Antibody Fv variants against UPF0235 protein GX659_03485

The target was the bacterial UPF0235 protein GX659_03485.

Target sequence (residues cited without a prefix): MDLNFRKTSDGIVLNCRVTPRAKKSAIKGERLGVLQVALNAPPVDGKANEELIRLLSKSTGIPKSRILIIKGLAGRDKSVLFQGVTEKDLVFK

Starting Fv (heavy chain H: and light chain L:, each numbered sequentially): VH: EVQLQQSGAELVRPGSSVKISCKGSGYDFTDTFMNWVKQRPGQGLEWIGQIYPYDGDINYNGKFKGKATLTADKSSSTAYMQLSSLTSEDSAVYFCASGRLRNPYSFAFWGQGTSVTVSS VL: DIVLTQSPASLTVSLGQRATISCRASESVYDVNYNFLHWYQQKPGQPPKLLIYRASNLASGIPARFSGSGSRTDFTLTINPVEADDVATYYCQQGRFLTKTFGGGTKLEIK

Here is the predicted structure of the unmutated complex.
């Protein structure tokens, strides 16, 4: 995937577009450098955000405690910080 | 050390506009939102809105849409708030505030405040 | 918009006693394993100062006699023991939703 990674003082940030209420949670690919993510979760009570973090952790092997939504907590367009990693460490399988 | 330095006090007439600046130093200006907060004399705190300097994304409190206009200049690490069509209700101290990258939804850093007085 | 209701509006305590300030949110501020509820101290003529972030975490440089507790909609700031330097107004703030909101404030005085 051709993702736009942003280096920060504390890790790598990438942008996601989330689609809640999907039949399965999955990384759907990339569009213009933005990760496309389907979530099997409703967009209420933080359930979609919890599912996003779970899926990203599973897909990268990075612990959930090092994955932080830094922008767009209450929206579908999100910026996600992967703390203490480099671009080489950030691999989606 | 993180510092947010605001422009000086403003004495202005009703119906005019004012532009307040907030210069950030000691951190990466594009890491977090810059927030603006209003406080009238003897009153509580009201969130006006925020701007994300990295991409220019802006969120306003609906109460301040049309009143406040937020901008940012990455090259000078400076955020601006313009207040338009000033009335006595706009007389307040205005703060800029920012969070830490790992805790972006609280406000760890505050400017010293800019007093705006609207008088006839 | 999320309403944060603080109580009491003002509080008078003796030096060395415990002060307890409540903040109730109209909706849960819990998301992704955190409560996005924060506490600030403000003295006259000064900007607010962050005391507690994410309900219970002590901010840098804040004495341990400040503590926060609570979850989802109900939160408490505790000052124990109260010292003379604690005379101030205290605000809660939620950061979970797009529009950030503050509580109405609690003025702490010492008798």
């Amino acid at each position: 995937m051709d993702l736009n990674f942003r280096k920060t003082s504390d890790g790598i940030v990438l942008n996601c577009r989330v689609t809640p209420r999907a039949k399965k949670s999955a990384i759907k690919g990339e569009r213009l450098g933005v990760l496309q993510v389907a979530l099997n979760a409703p967009p209420v009570d933080g359930k979609a955000n919890e599912e996003l973090i779970r899926l990203l952790s599973k897909s990268t092997g990075i612990p959930k405690s090092r994955i932080l939504i830094i922008k767009g907590l209450a929206g579908r367009d999100k910026s996600v910080l992967f703390q203490g990693v480099t671009e080489k460490d950030l691999v989606f399988k | 050390e993180v510092q947010l330095q605001q422009s000086g006090a403003e004495l202005v007439r009703p119906g005019s506009s004012v532009k307040i600046s907030c210069k950030g130093s000691g951190y990466d200006f594009t890491d977090t939102f810059m927030n603006w907060v209003k406080q009238r004399p003897g009153q509580g705190l009201e969130w006006i809105g925020q701007i994300y300097p990295y991409d220019g994304d802006i969120n306003y409190n609906g109460k301040f849409k049309g009143k406040a206009t937020l901008t940012a200049d990455k090259s000078s690490s400076t955020a601006y708030m313009q207040l338009s069509s000033l009335t006595s209700e706009d007389s307040a101290v205005y703060f800029c505030a920012s969070g830490r990258l790992r805790n972006p939804y609280s406000f760890a850093f505050w400017g010293q405040g800019t007093s705006v007085t609207v008088s006839s | 918009d999320i309403v944060l209701t603080q109580s009491p509006a003002s509080l008078t305590v003796s030096l060395g006693q415990r002060a307890t300030i409540s903040c109730r949110a109209s909706e849960s501020v819990y998301d992704v394993n955190y409560n996005f509820l924060h506490w600030y101290q403000q003295k006259p003529g000064q900007p607010p100062k962050l005391l507690i972030y994410r309900a219970s975490n002590l901010a840098s440089g804040i004495p341990a006699r400040f503590s926060g507790s609570g979850s989802r909609t109900d939160f408490t700031l505790t000052i124990n023991p109260v010292e003379a330097d604690d005379v101030a107004t205290y605000y809660c703030q939620q950061g979970r939703f797009l529009t950030k909101t503050f509580g109405g404030g609690t003025k702490l005085e010492i008798k």

All structures and outcomes here were predicted, not measured, and real binding may differ.

The first variant combined H:p.Leu101Lys and L:p.Asp31Leu, and scored far below the starting design, the initial incumbent. H:Leu101 in CDR-H3 had rested against Thr8, Ile70 and Leu81, while L:Asp31 in CDR-L1 had hydrogen-bonded to Asn49. The model could not place the variant reliably. A charge on a largely nonpolar patch and the removal of a hydrogen-bonding group were both plausible costs.

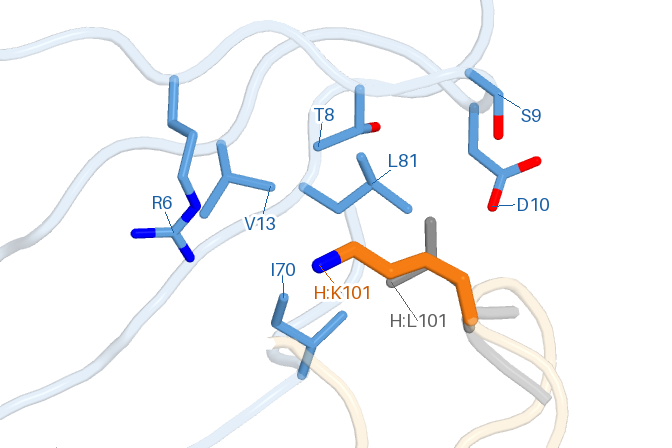
H:p.Leu101Lys near Thr8, Ile70 and Leu81, with the old side chain gray, the new one orange and target residues blue. In every panel, a dashed line is a polar contact in that particular model; only those that persist from model to model count as bonds in the text.

With H:p.Thr30Pro, H:p.Tyr52Trp and H:p.Arg102His, computed binding fell steeply. Proline at H:30 in CDR-H1 lost the backbone hydrogen bond to Arg6. Tryptophan at H:52 in CDR-H2 lay against Ile70 and Lys71 but lacked the tyrosine's bond to Arg6, and histidine gave up the salt bridge to Asp10. New bonds from H:Asp28 to Ser9 evidently did not compensate.

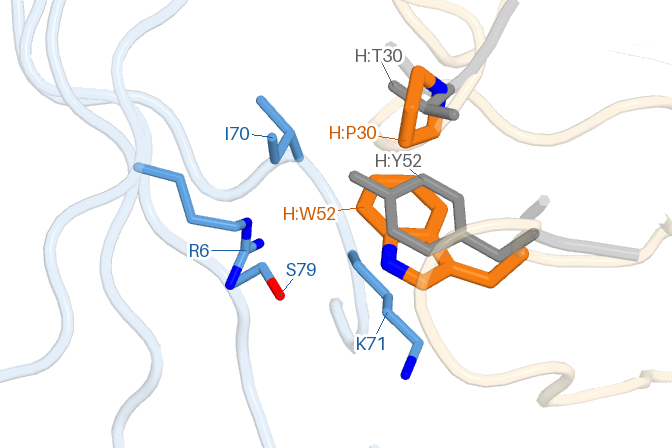
H:p.Tyr52Trp and H:p.Thr30Pro with Arg6, Ile70 and Lys71.

H:p.Tyr52Ala, H:p.Asp57Gln and H:p.Tyr105Gln brought a large predicted loss and left the binding mode uncertain. They removed the ring touching Lys71, a carboxylate paired with that lysine, and the CDR-H3 tyrosine that covered Ile70 and Leu73 while bonding to the backbone of Ile69 and Lys71. Any of these could have mattered.

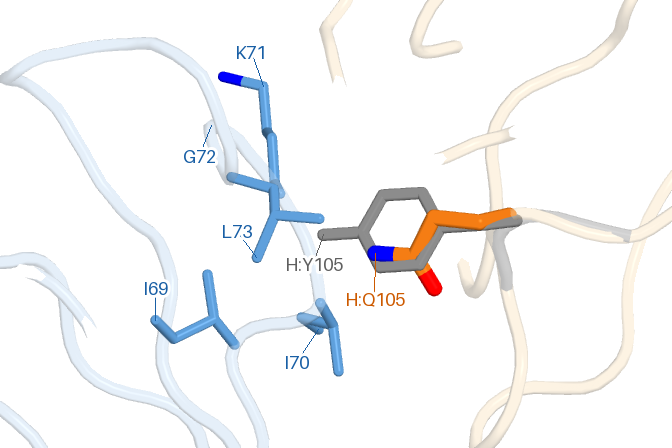
H:p.Tyr105Gln laid onto the incumbent's pose, beside Ile69, Ile70, Lys71 and Leu73.

A variant carrying H:p.Pro104Glu, L:p.Tyr30Asn and L:p.Gly95Phe scored far below the incumbent. No dependable complex emerged. H:Pro104 had sat against Ile70, a poor neighbor for a carboxylate, whereas the original light-chain residues had only grazed Glu50 and Leu73, respectively.

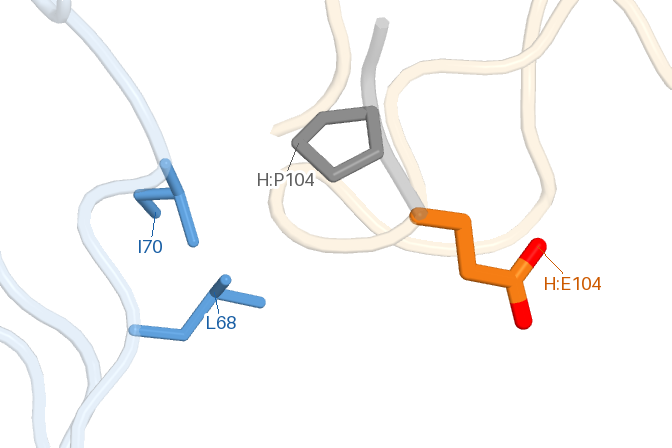
H:p.Pro104Glu laid onto the incumbent's pose, near Leu68 and Ile70.

Pairing H:p.Asp57Tyr with L:p.Arg96Ile sent computed binding sharply down, with no trustworthy placement on the target. Tyrosine could not replace the salt bridge to Lys71. L:Arg96 in CDR-L3 had only brushed Asp45, Gly46, Leu73 and Ala74, although its charge may have complemented Asp45.

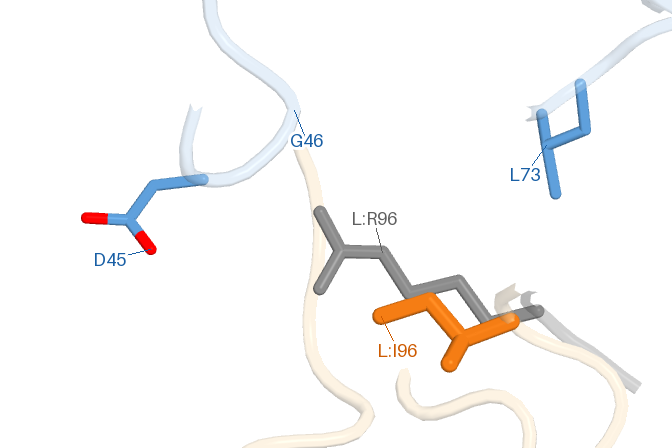
L:p.Arg96Ile laid onto the incumbent's pose, near Asp45, Gly46 and Leu73.

H:p.Pro104Gly with L:p.Leu98Met gave a large predicted loss. Glycine abandoned Ile70, and methionine did not retain the leucine's faint contact with Ala74. H:Leu101 also left Leu81, and H:Tyr105 lost Leu73 and its bond to Ile69, suggesting that proline had helped shape the loop for its neighbors.

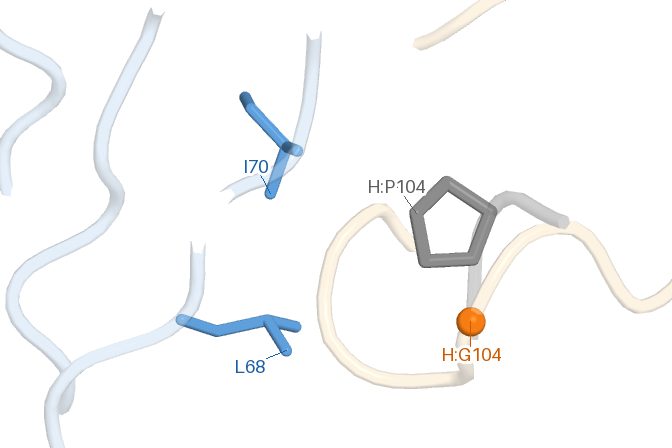
H:p.Pro104Gly beside Leu68 and Ile70.

The combination of H:p.Phe33Trp and H:p.Pro104Phe scored far below the incumbent. Tryptophan in CDR-H1 kept the contact with Lys71 and bonded to the Ile70 backbone, while phenylalanine reached Leu68 as well as Ile70. However, H:Tyr105 lost its hold on Ile69 and Ile70, and H:Thr30 its bond to Arg6. The larger rings may have displaced existing contacts.

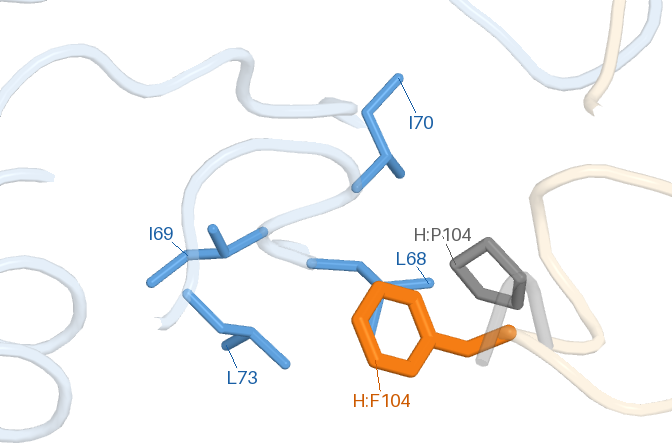
H:p.Pro104Phe with Leu68, Ile69, Ile70 and Leu73.

Computed binding went down with H:p.Arg102Asn and L:p.Val32Leu. The arginine had formed a salt bridge with Asp10 and leaned on Gln83, but asparagine only skimmed them. Leucine in CDR-L1 kept the valine's contacts with helix residues Asn49 and Glu50 and extended to Ile69, without rescuing the pair.

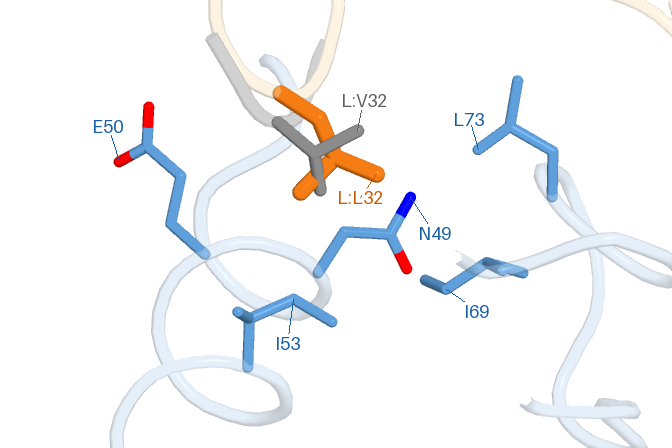
L:p.Val32Leu with Asn49, Glu50, Ile53 and Ile69.

H:p.Leu101Val, H:p.Tyr105Ser and L:p.Phe97Val together produced a predicted loss. The shorter valine at H:101 kept Thr8 and Leu81 and met Asp10, but no longer reached Ile70. Serine retained none of the tyrosine's contacts, and a marginal one between L:97 and Ala74 vanished. Poorer coverage of Ile70 and Leu73 was a likely cost.

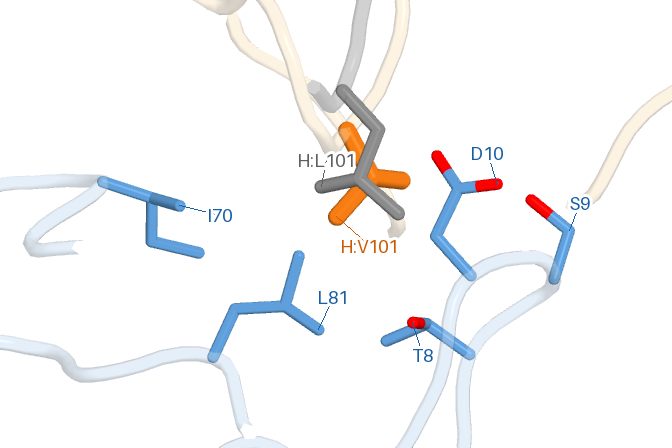
H:p.Leu101Val among Thr8, Asp10, Ile70 and Leu81.

After H:p.Phe33Ile and H:p.Tyr105Arg, computed binding dropped a long way. Isoleucine lost the ring's contact with Lys71. Arginine still bonded to the Ile69 backbone and touched Leu73, but gave up Ile70 and the bond to Lys71. CDR-H3 gained polar contacts with Asp10, while H:Leu101 left Leu81 and L:Asp31 left Asn49, apparently a poor trade.

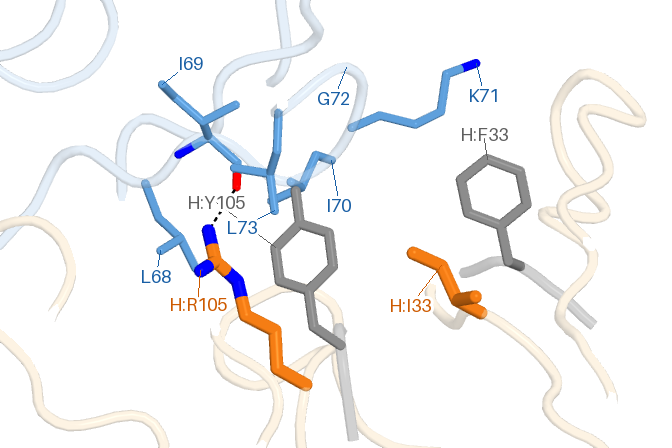
H:p.Tyr105Arg and H:p.Phe33Ile along the stretch from Leu68 to Leu73.

The variant with H:p.Tyr52Glu, H:p.Leu101Lys and H:p.Tyr105Leu scored far below the incumbent, and its position on the target was unresolved. Glutamate might have suited nearby Arg6 and Lys71, but the rings contacting Lys71 and Ile70 from H:52 and H:105 were gone, and lysine again replaced the leucine facing Ile70 and Leu81.

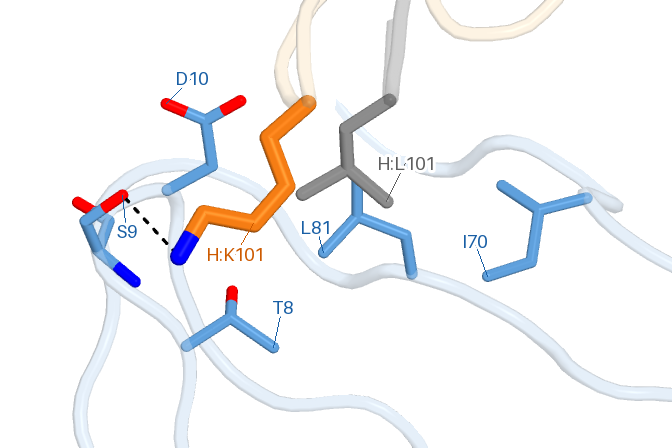
H:p.Leu101Lys near Thr8, Asp10, Ile70 and Leu81.

A large predicted loss followed H:p.Asp55Asn, L:p.Tyr30Asp and L:p.Phe36Trp. Neutral asparagine in CDR-H2 reduced a salt bridge with Lys71 to a glancing contact. Aspartate lost the tyrosine's slight touch on Glu50, whose charge could have repelled it, and tryptophan met Leu73 as phenylalanine had. The missing salt bridge was the clearest change, though it was not tested alone.

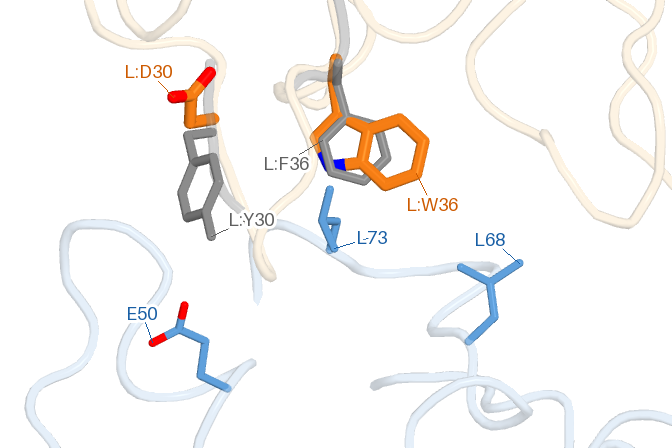
L:p.Phe36Trp and L:p.Tyr30Asp with Glu50, Leu68 and Leu73.

H:p.Pro104Val and L:p.Val32Arg lowered computed binding greatly. Valine preserved the contact with Ile70. Arginine moved from Asn49 and Glu50 to Ile53, Ile69 and Leu73, bonding to the Ile69 backbone but bringing a charge among nonpolar side chains. Hydrogen bonds from H:Tyr105 to Lys71, L:Asp31 to Asn49 and H:Thr30 to Arg6 disappeared.

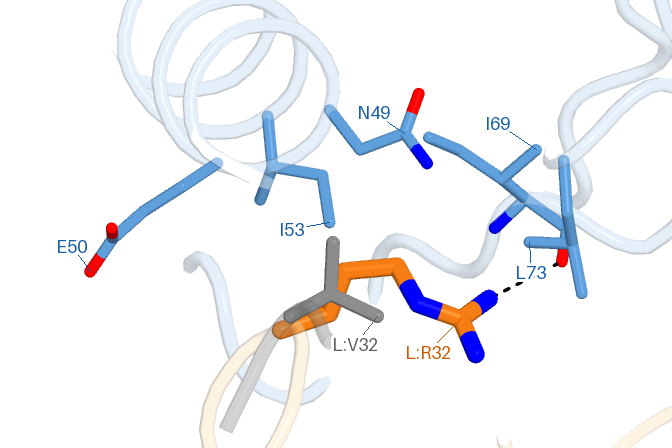
L:p.Val32Arg with Asn49, Glu50, Ile53, Ile69 and Leu73.

With H:p.Asp28Thr and H:p.Asp57Glu, computed binding went up, and this variant became the incumbent. Threonine in CDR-H1 lightly touched Ser9, where aspartate had made no stable contact. Glutamate kept both the packing and the salt bridge with Lys71, while H:Thr30 lost its bond to Arg6. The longer acid may have met the lysine more comfortably, but the contacts did not clearly explain the gain.

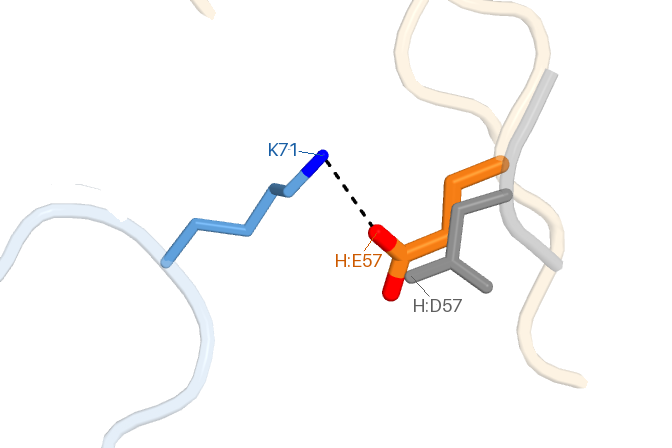
H:p.Asp57Glu beside Lys71.

On that background, H:p.Tyr105Phe, H:p.Ser106Ala and L:p.Val32Ala scored about level with the incumbent and were not kept. Phenylalanine still covered Ile70 and Leu73 without the hydrogen bond to Ile69, suggesting that the ring mattered more than the hydroxyl. H:106 made no stable target contact as either residue, and alanine at L:32 loosened the contact with Asn49.

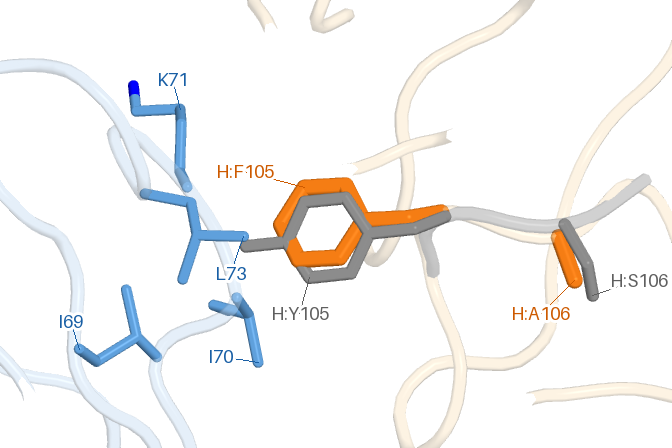
H:p.Tyr105Phe and H:p.Ser106Ala near Ile69, Ile70, Lys71 and Leu73.

H:p.Arg102Thr, L:p.Val32Ala and L:p.Phe36Leu yielded a predicted gain, and all were carried into the new incumbent. Threonine stayed against Asp10 but gave up the salt bridge and the bond to Gln83. The smaller CDR-L1 residues only grazed the target, alanine near Asn49 and leucine near Leu73. Meanwhile, H:Asp31 exchanged its bond to Ser9 for a salt bridge with Arg6, and H:Tyr105 bonded to the Ile70 backbone. Less bulk may have let the Fv settle better, although no single substitution could be credited.

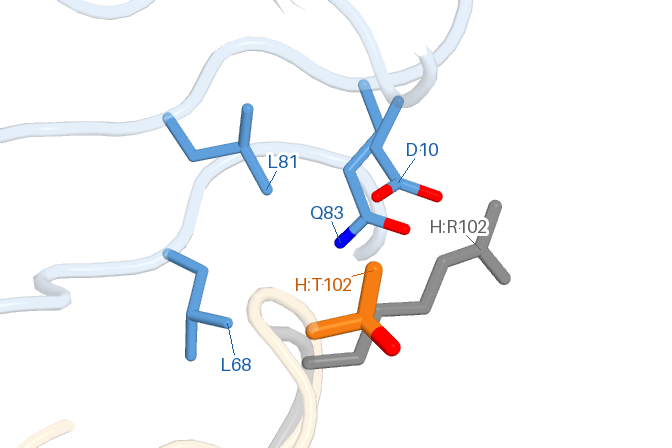
H:p.Arg102Thr with Asp10, Leu68, Leu81 and Gln83.

Adding H:p.Tyr54Arg, H:p.Thr102Ser and H:p.Pro104Tyr caused a large predicted loss. Arginine in CDR-H2 still lay against Arg6, but now set like charges together, and serine barely reached Asp10. Tyrosine traded the proline's contact with Ile70 for Leu68 and Ile69, bonding to the latter's backbone, while H:Tyr105 lost its bond to Lys71.

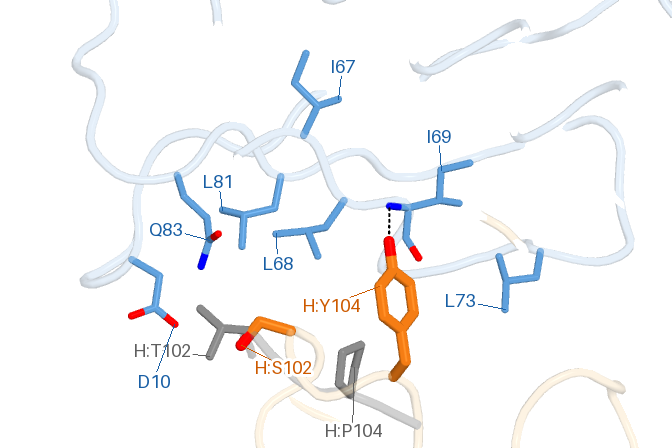
H:p.Pro104Tyr and H:p.Thr102Ser with Asp10, Leu68, Ile69 and Gln83.

The best design overall therefore carried H:p.Asp28Thr, H:p.Asp57Glu, H:p.Arg102Thr, L:p.Val32Ala and L:p.Phe36Leu. It scored above the start, with a confidently predicted interface.

Final Fv: VH: EVQLQQSGAELVRPGSSVKISCKGSGYTFTDTFMNWVKQRPGQGLEWIGQIYPYDGEINYNGKFKGKATLTADKSSSTAYMQLSSLTSEDSAVYFCASGRLTNPYSFAFWGQGTSVTVSS VL: DIVLTQSPASLTVSLGQRATISCRASESVYDANYNLLHWYQQKPGQPPKLLIYRASNLASGIPARFSGSGSRTDFTLTINPVEADDVATYYCQQGRFLTKTFGGGTKLEIK

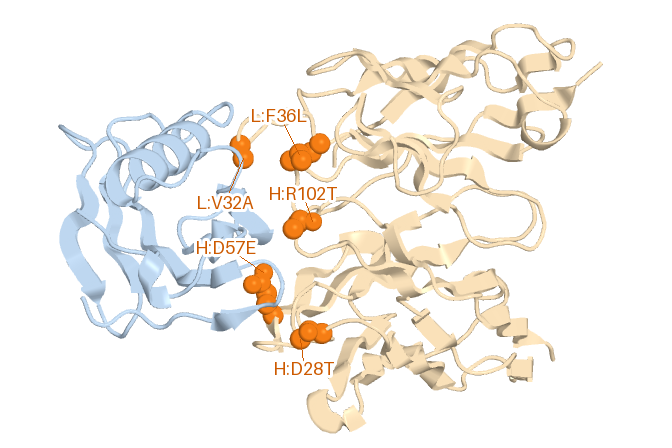
The final complex, with the target pale blue, the binder pale orange and side chains that differ from the start as orange spheres.

Although substitutions were always tested in groups, the predictions favored a consistent, mainly heavy-chain interface. Lys71 was best served by acids at H:55 and H:57, with glutamate at the latter, and by the rings of H:Phe33 and H:Tyr52. Arg6 took hydrogen bonds from H:Tyr52 and the H:Thr30 backbone, a salt bridge from H:Asp31 and packing from H:Tyr54. The surface formed by Ile70, Leu73 and Leu81 favored leucine at H:101, proline at H:104 and tyrosine, or possibly phenylalanine, at H:105. L:Asp31 supplied a hydrogen bond to Asn49, while smaller neutral residues sufficed at H:102, L:32 and L:36. The predictions argued against neutralizing the acids around Lys71, placing positive charge by Arg6 or any charge on the nonpolar surface, replacing H:Pro104, and adding bulk that won new contacts at the expense of established ones.